Student: The target is an isochorismatase-like domain-containing protein from Microbacteriaceae.

Target sequence: MDLQPGILERLPDSDAFLAGLTRAKEAARAAGFTIGYVRVAVTAEEVAGIPATSRFAGAAERLDANAAHTQIDPRIAPADDEIVVRKKRVGAFSTTDLHEQLAARGVDTLVLTGVATSGVVLSTVRDASDGDYRLVVLEDGCWDSDPEVHRVLTEKVFARGGVTVTSIDAFIDALA

Starting nanobody: EVQLVESGGGLVQAGGSLRLSCVASGIDISNDALAWYRQPPGNERDWVATIIGRLKFYADSVKGRFTVSRDNAKNTLYLQMNSLEPEDTATYYCWDDRLLIWGQGTLVTVSS

Folding the sequences together gives this model.
């Protein structure tokens, strides 16, 4: 989720982060898992007339849907048949048809990765819990600019909330 | 009444094998996240393995020796334990993460 050049430039080592995610993705694909990508971007029309107090007021310039920095990063590019959705807010579900696409494929379990842990990951965990999905979060496939926020969410919030929190390596081993 | 019932425990020599079963009654567990835990004598209950859909997770101490599986037609969770060691001696419990219930446990004793 949100693996976009404009977001990934904040990471101290985005190459290492994406290399780990590529390993997880290729193992999941080889096991016949559905692979899905979510990006955040908006058009001027999509945010026109929203309240000035909205955190998405003025987002049309920084999150321009046609900008290269809001596309999925080429280093982790989707395959042709993989799900790609564009969200217009924080969570993966609330402004997209992601649920319908997952339901059409009979998906009942989500393995979640992305940036930031307190942003798209947190919102999507809550929405997907309310959508009765089984949830797995790859802690080393998520990143937050505040390491304490990342630790508290993964170790305290997700783990106590009925979400399985694990590593990329443990996930790859679990596919066997 | 809703119950989880473990079976298949017993006395086995080091290097031997056992298969544990956990049968659910009074409810269908075929779509649940399920786990095995073990409690060594005089110690706390330790996580052993979890099955979530097609995903199977193992504690480092049992990787390559233990295999978790399920048979949904029999409403049963399994733990295949191979290459058993004396440190595997424990009471083994099954856990259902949706129902938040434990089984009563089955004792496994591994002699050296």

Tutor: Every structure and binding effect here is computed rather than measured.

Student: Numbering each chain sequentially, what does D97N in the nanobody's CDR3 do?

Tutor: Predicted affinity increases, and this variant becomes the baseline. Asp97 only grazes target Gly162, whereas Asn97 rests against it and hydrogen-bonds to its backbone. An amide can donate a hydrogen bond and a carboxylate cannot, which probably explains the gain.

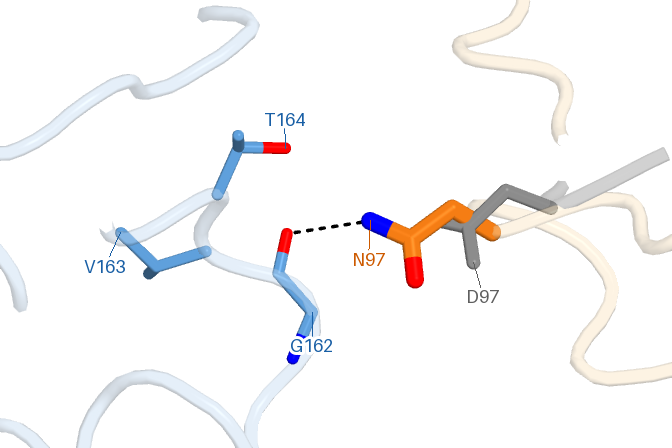
D97N beside target Gly162, Val163 and Thr164, with the old side chain gray, the new one orange and target residues blue. Throughout, dashed lines are the polar contacts of just the one model drawn; only those that persist from model to model count as bonds in the text.

Student: What about K56F in CDR2?

Tutor: Predicted binding is about the same, so Lys56 stays. Both residues hydrogen-bond to target Ala174 from backbone to backbone, an interaction that needs no particular side chain.

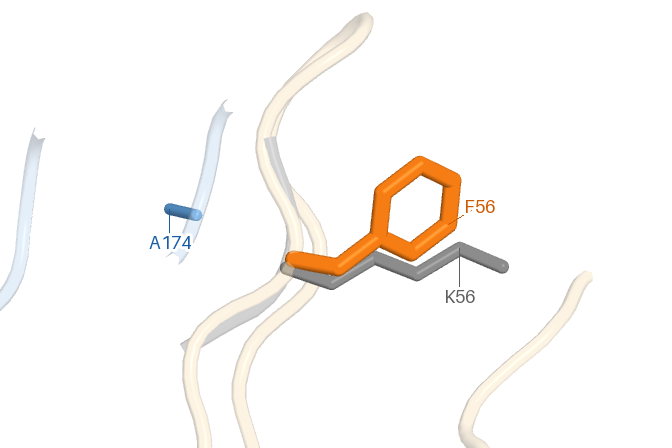
K56F with target Ala174.

Student: And I52V, in the same loop?

Tutor: It is expected to make little difference, and the baseline keeps Ile52. Valine is one carbon smaller but still lies against target Arg134 and Thr164, so that carbon seems to add little.

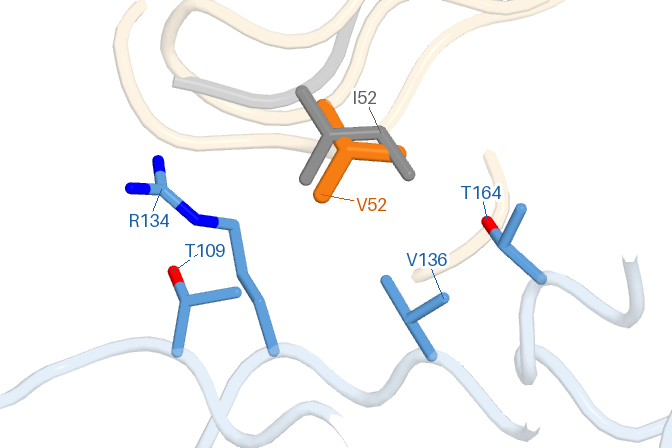
I52V with target Thr109, Arg134, Val136 and Thr164.

Student: How does D32E in CDR1 fare?

Tutor: Predicted affinity hardly moves, so Asp32 remains. Either acid only brushes target Arg134, and the extra length produces no salt bridge.

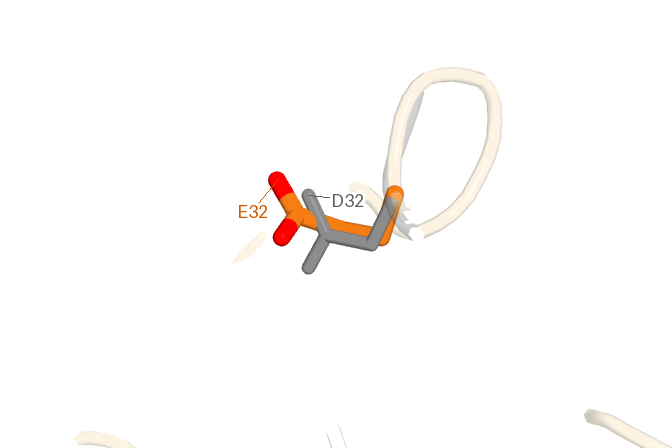
D32E, with no target residue near enough to draw.

Student: What happens with R54F/F57W, both in CDR2?

Tutor: This variant is predicted to bind far worse and is dropped. In the baseline, Arg54 hydrogen-bonds to the backbone of target Ala31 and leans on target Phe33, while Phe57 covers target Thr166, Ala170 and Ala174. The variant has no reliable pose. A lost hydrogen bond or tryptophan's bulk could be responsible, but the two effects cannot be separated.

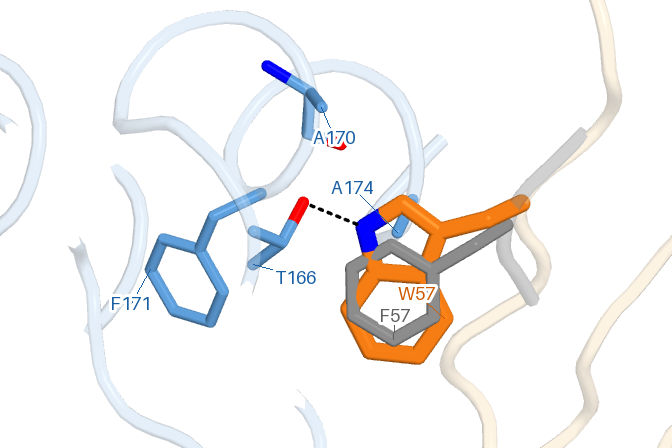
F57W with target Thr166, Ala170, Phe171 and Ala174.

Student: And D32H/L55I, spanning CDR1 and CDR2?

Tutor: Predicted affinity decreases sharply, so neither is kept. Asp32 has little contact to lose, whereas Leu55 nestles among the target's hydrophobic Phe33, Phe171, Ala174 and Leu175. That makes L55I the likelier cause, though the pair does not isolate it and the variant cannot be placed with confidence.

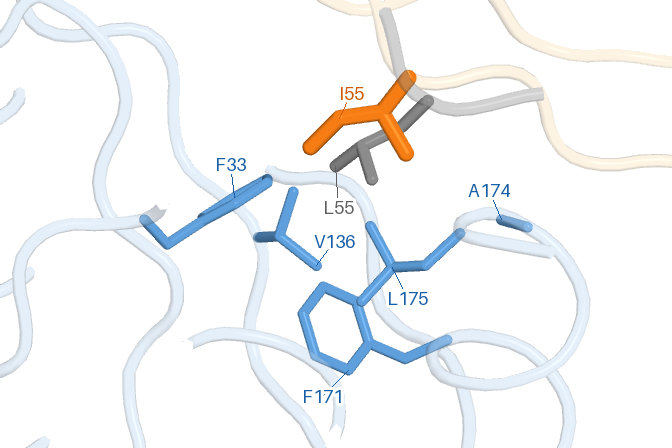
L55I among target Phe33, Val136, Phe171, Ala174 and Leu175.

Student: What does A33D/F57M do in those same loops?

Tutor: It is predicted to bind more tightly and becomes the baseline. The nanobody's Ala33 scarcely reaches target Arg134, but Asp33 lies against it and forms a salt bridge. Flexible Met57 retains target Thr166 and Ala170 and meets Phe171.

The pose also shifts. Framework Trp47 reaches target Thr166, and framework Glu44 pairs with target Lys156, though close to the like-charged Glu155. The nanobody's Asn31 loses its backbone hydrogen bond to Arg134, and Arg54 leaves target Ala31 and Phe33. Neither replacement can take sole credit.

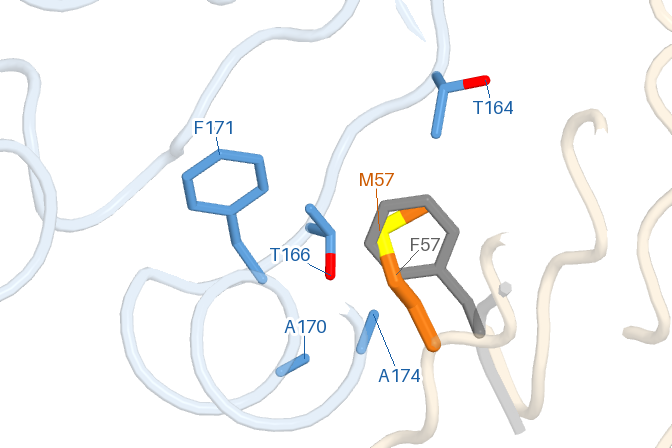
F57M with target Thr164, Thr166, Ala170, Phe171 and Ala174.

Student: How about L100S in CDR3?

Tutor: That is expected to hurt badly, so Leu100 stays. Leucine lies over target Gly161, where the lack of a side chain leaves backbone accessible. Small, polar serine probably cannot cover that surface, and no dependable pose emerges.

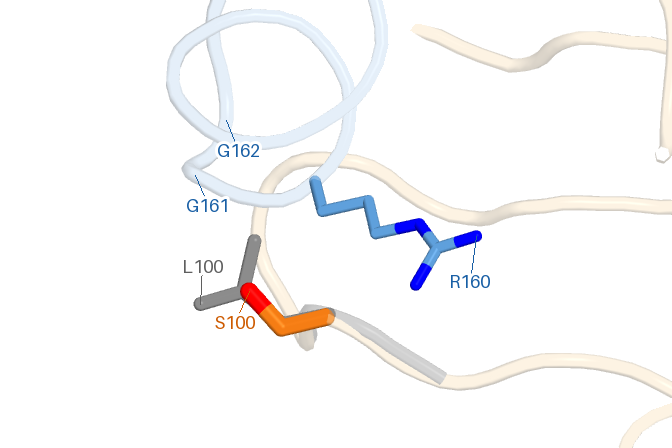
L100S laid onto the earlier design's pose, with target Arg160, Gly161 and Gly162.

Student: What comes of I52R in CDR2?

Tutor: The variant is predicted to bind much more weakly and is set aside. Ile52 rests on target Arg134, so arginine would plausibly bring two positive charges together, although the variant's placement is too uncertain to show this.

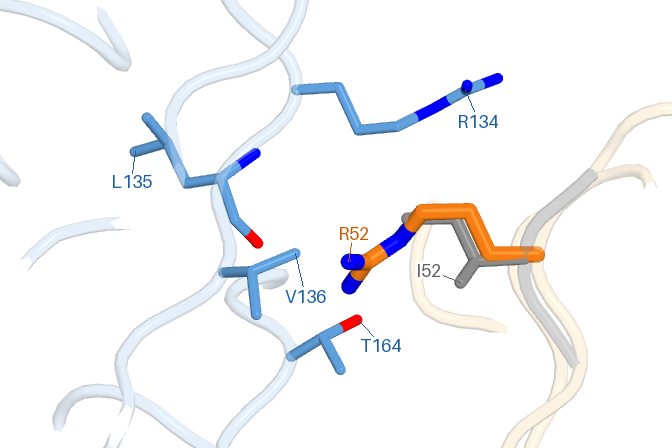
I52R overlaid on the earlier design's pose, with target Arg134, Leu135, Val136 and Thr164.

Student: What does K56F do on the present baseline?

Tutor: Here it is predicted to bind better, and it is carried forward. Both residues only skim target Ala174, so direct contacts do not explain the gain. Neighboring Leu55 picks up target Leu175, suggesting an indirect effect on the loop. A replacement that is neutral in one background can matter in another.

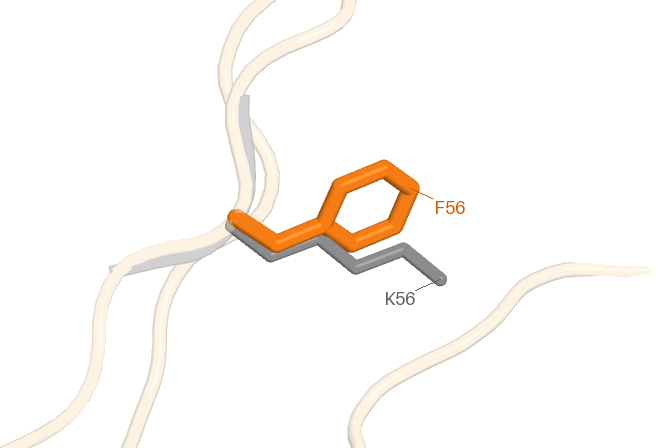
K56F, with no target residue within drawing distance.

Student: And M57F, restoring the starting residue?

Tutor: Predicted affinity decreases steeply, so Met57 is retained. Both side chains contact target Thr166, Ala170, Phe171 and Ala174, but the nanobody's Leu55 loses target Leu175. Perhaps the rigid ring, accommodated in the starting pose, suits the shifted one less well than methionine does.

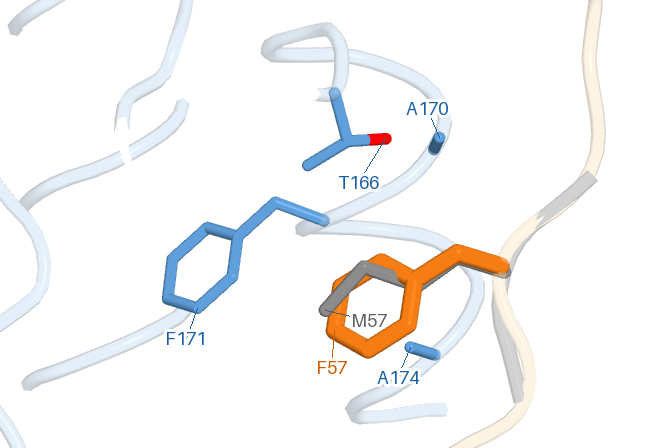
M57F with target Thr166, Ala170, Phe171 and Ala174.

Student: What about L55I by itself?

Tutor: It is predicted to bind far worse and is discarded. Leu55 sits against target Ala174 and Leu175, while isoleucine yields no trustworthy pose. The two are equal in size, so branching nearer the backbone is the likely problem. This supports the suspicion about D32H/L55I, though the baseline differs.

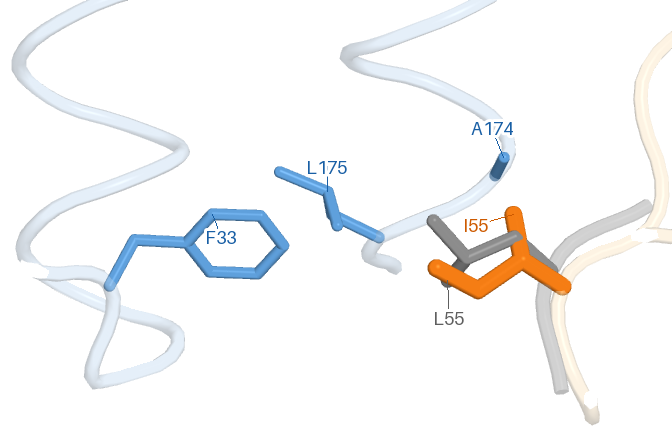
L55I with target Phe33, Ala174 and Leu175.

Student: How does I52D turn out?

Tutor: Much weaker binding is predicted, and Ile52 stays. An acid might seem a natural partner for target Arg134, which isoleucine touches, yet no convincing pose results. With both charges disfavored, this position probably needs nonpolar surface against the arginine.

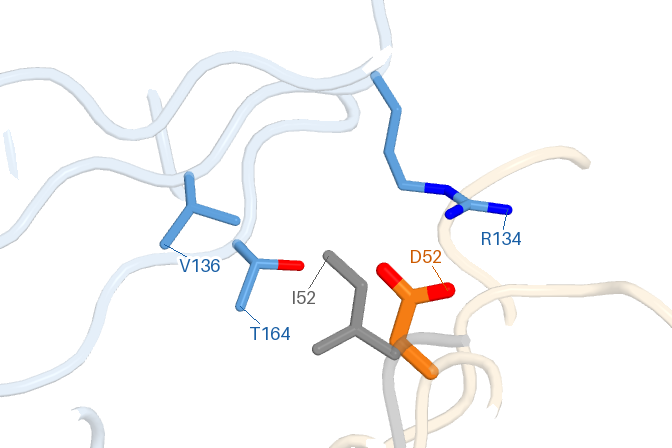
I52D laid onto the earlier design's pose, with target Arg134, Val136 and Thr164.

Student: And N97F in CDR3?

Tutor: This is expected to hurt greatly, so Asn97 remains. Phenylalanine cannot reproduce asparagine's hydrogen bond to the backbone of target Gly162, and the variant has no reliable placement. Together with the aspartate result, that suggests a compact hydrogen-bond donor suits this spot.

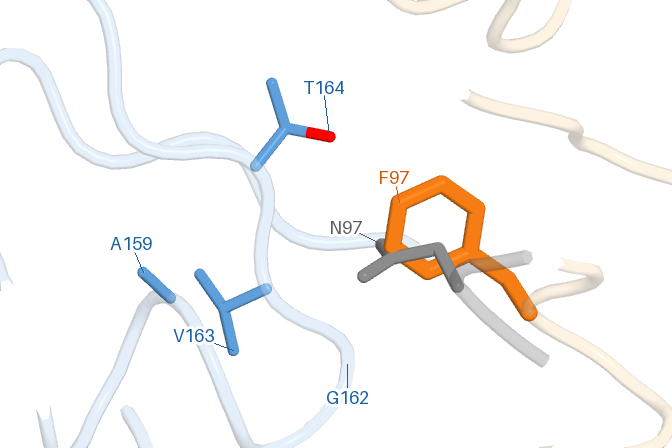
N97F with target Ala159, Gly162, Val163 and Thr164.

Student: What does I52F do?

Tutor: Predicted affinity increases, giving a new baseline. Where Ile52 rests only on target Arg134, Phe52 also spreads across Thr109, Val136 and Thr164, so the uncharged ring seems to cover these strands better. The nanobody's Asn97 gains a hydrogen bond to Thr164. Meanwhile, Asp33 keeps its salt bridge but loses its packing against Arg134, and Met57 leaves target Phe171.

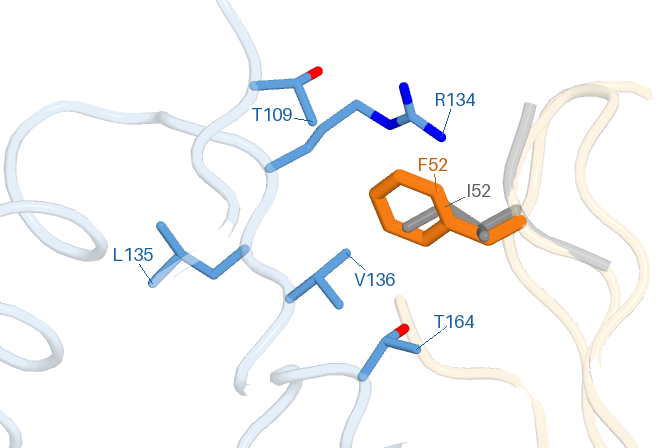
I52F with target Thr109, Arg134, Leu135, Val136 and Thr164.

Student: What about F52L/F56L in CDR2?

Tutor: Predicted binding is essentially unchanged, so both phenylalanines stay. Leu52 keeps target Arg134 and Thr164 but not Thr109 or Val136, and Leu56, like Phe56, only grazes target Ala174. Aromatic rings therefore seem dispensable, although the two replacements could offset each other.

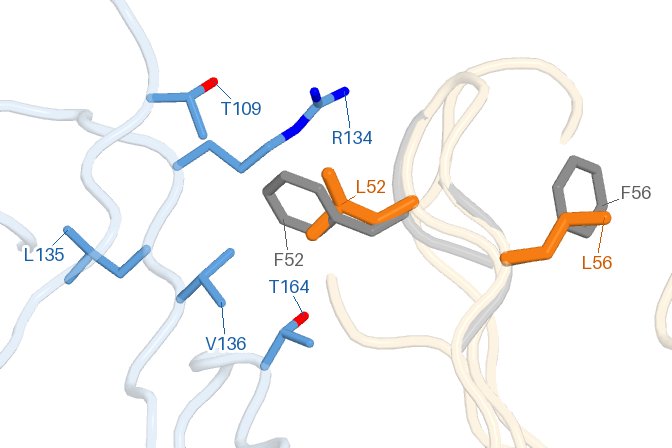
F52L/F56L with target Thr109, Arg134, Leu135, Val136 and Thr164.

Student: How does D33E in CDR1 fare?

Tutor: The variant is predicted to bind far more weakly, and Asp33 is kept. Aspartate forms a salt bridge with target Arg134, while glutamate gives no credible pose despite having the same charge. Its extra carbon presumably spoils the fit.

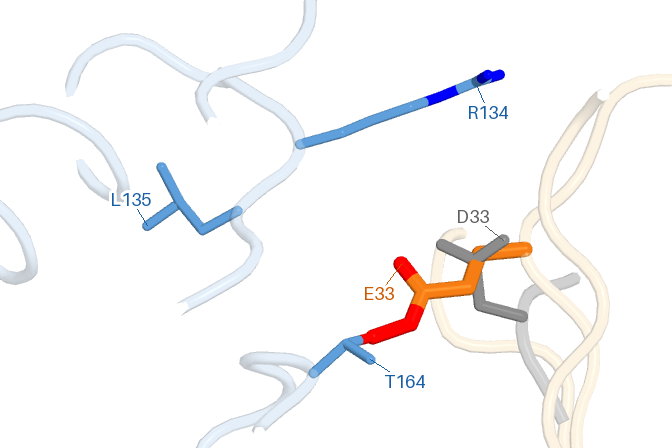
D33E with target Arg134, Leu135 and Thr164.

Student: And G53Q in CDR2?

Tutor: Predicted affinity decreases greatly, so Gly53 stays. Glycine just brushes target Arg134, while glutamine finds no lasting partner and the pose shifts. The nanobody's Asp33 trades its Arg134 salt bridge for a hydrogen bond to target Thr164, and Trp47 leaves target Thr166.

Its Arg45 gains a backbone hydrogen bond to target Arg160, Arg54 meets target Ala174, and Glu44 moves away from target Glu155, apparently without compensating. The loop may need glycine's small size or backbone freedom.

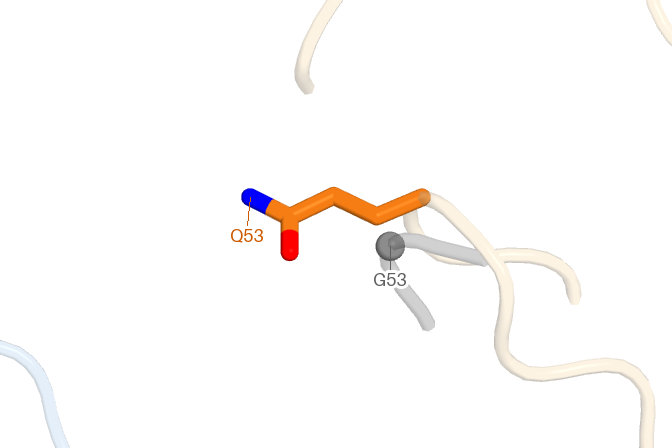
G53Q, with the old binder laid onto the new pose and no target residue near enough to draw.

Student: Which design is best overall?

Tutor: The one carrying A33D/I52F/K56F/F57M/D97N. It is predicted to bind far better than the starting nanobody, and its interface is modelled with confidence.

Final sequence: EVQLVESGGGLVQAGGSLRLSCVASGIDISNDDLAWYRQPPGNERDWVATIFGRLFMYADSVKGRFTVSRDNAKNTLYLQMNSLEPEDTATYYCWDNRLLIWGQGTLVTVSS

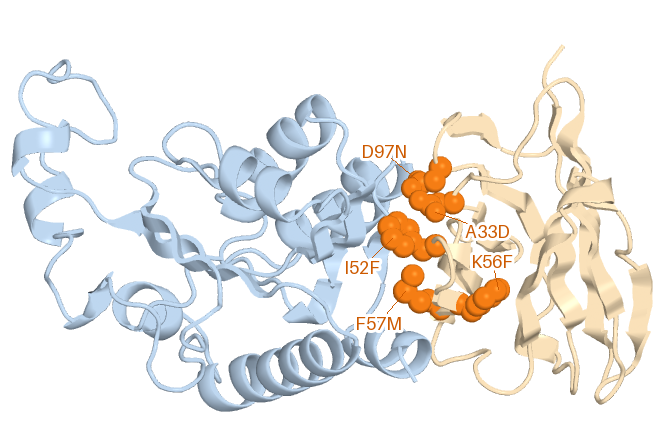
The whole final complex, with the target pale blue, the binder pale orange and side chains that differ from the start as orange spheres.

Student: So what does this target want from a binder?

Tutor: Around target Arg134, the predictions favor a short acid at nanobody position 33 and a hydrophobic residue at 52 that also reaches target Thr164. At the target's Gly161 and Gly162 loop, they favor nonpolar cover from Leu100 and a small hydrogen-bond donor in Asn97, with the nanobody's Trp95 lying on target Arg160. Along target Thr166 and the helix bearing Ala170 and Ala174, they prefer flexible Met57 and the particular shape of Leu55.

The framework adds modelled contacts that no variant tests directly: Trp47 on target Thr166, and salt bridges from Glu44 to target Lys156 and from Lys63 to target Asp173. A hydrophobic residue at nanobody position 56 may help indirectly.

The predictions disfavor either charge at nanobody position 52, glutamine at 53, serine at 100, and aspartate or phenylalanine at 97. Even the conservative D33E, L55I and, in the shifted pose, M57F are expected to hurt badly, so this surface appears to select for side-chain length and shape as well as chemistry.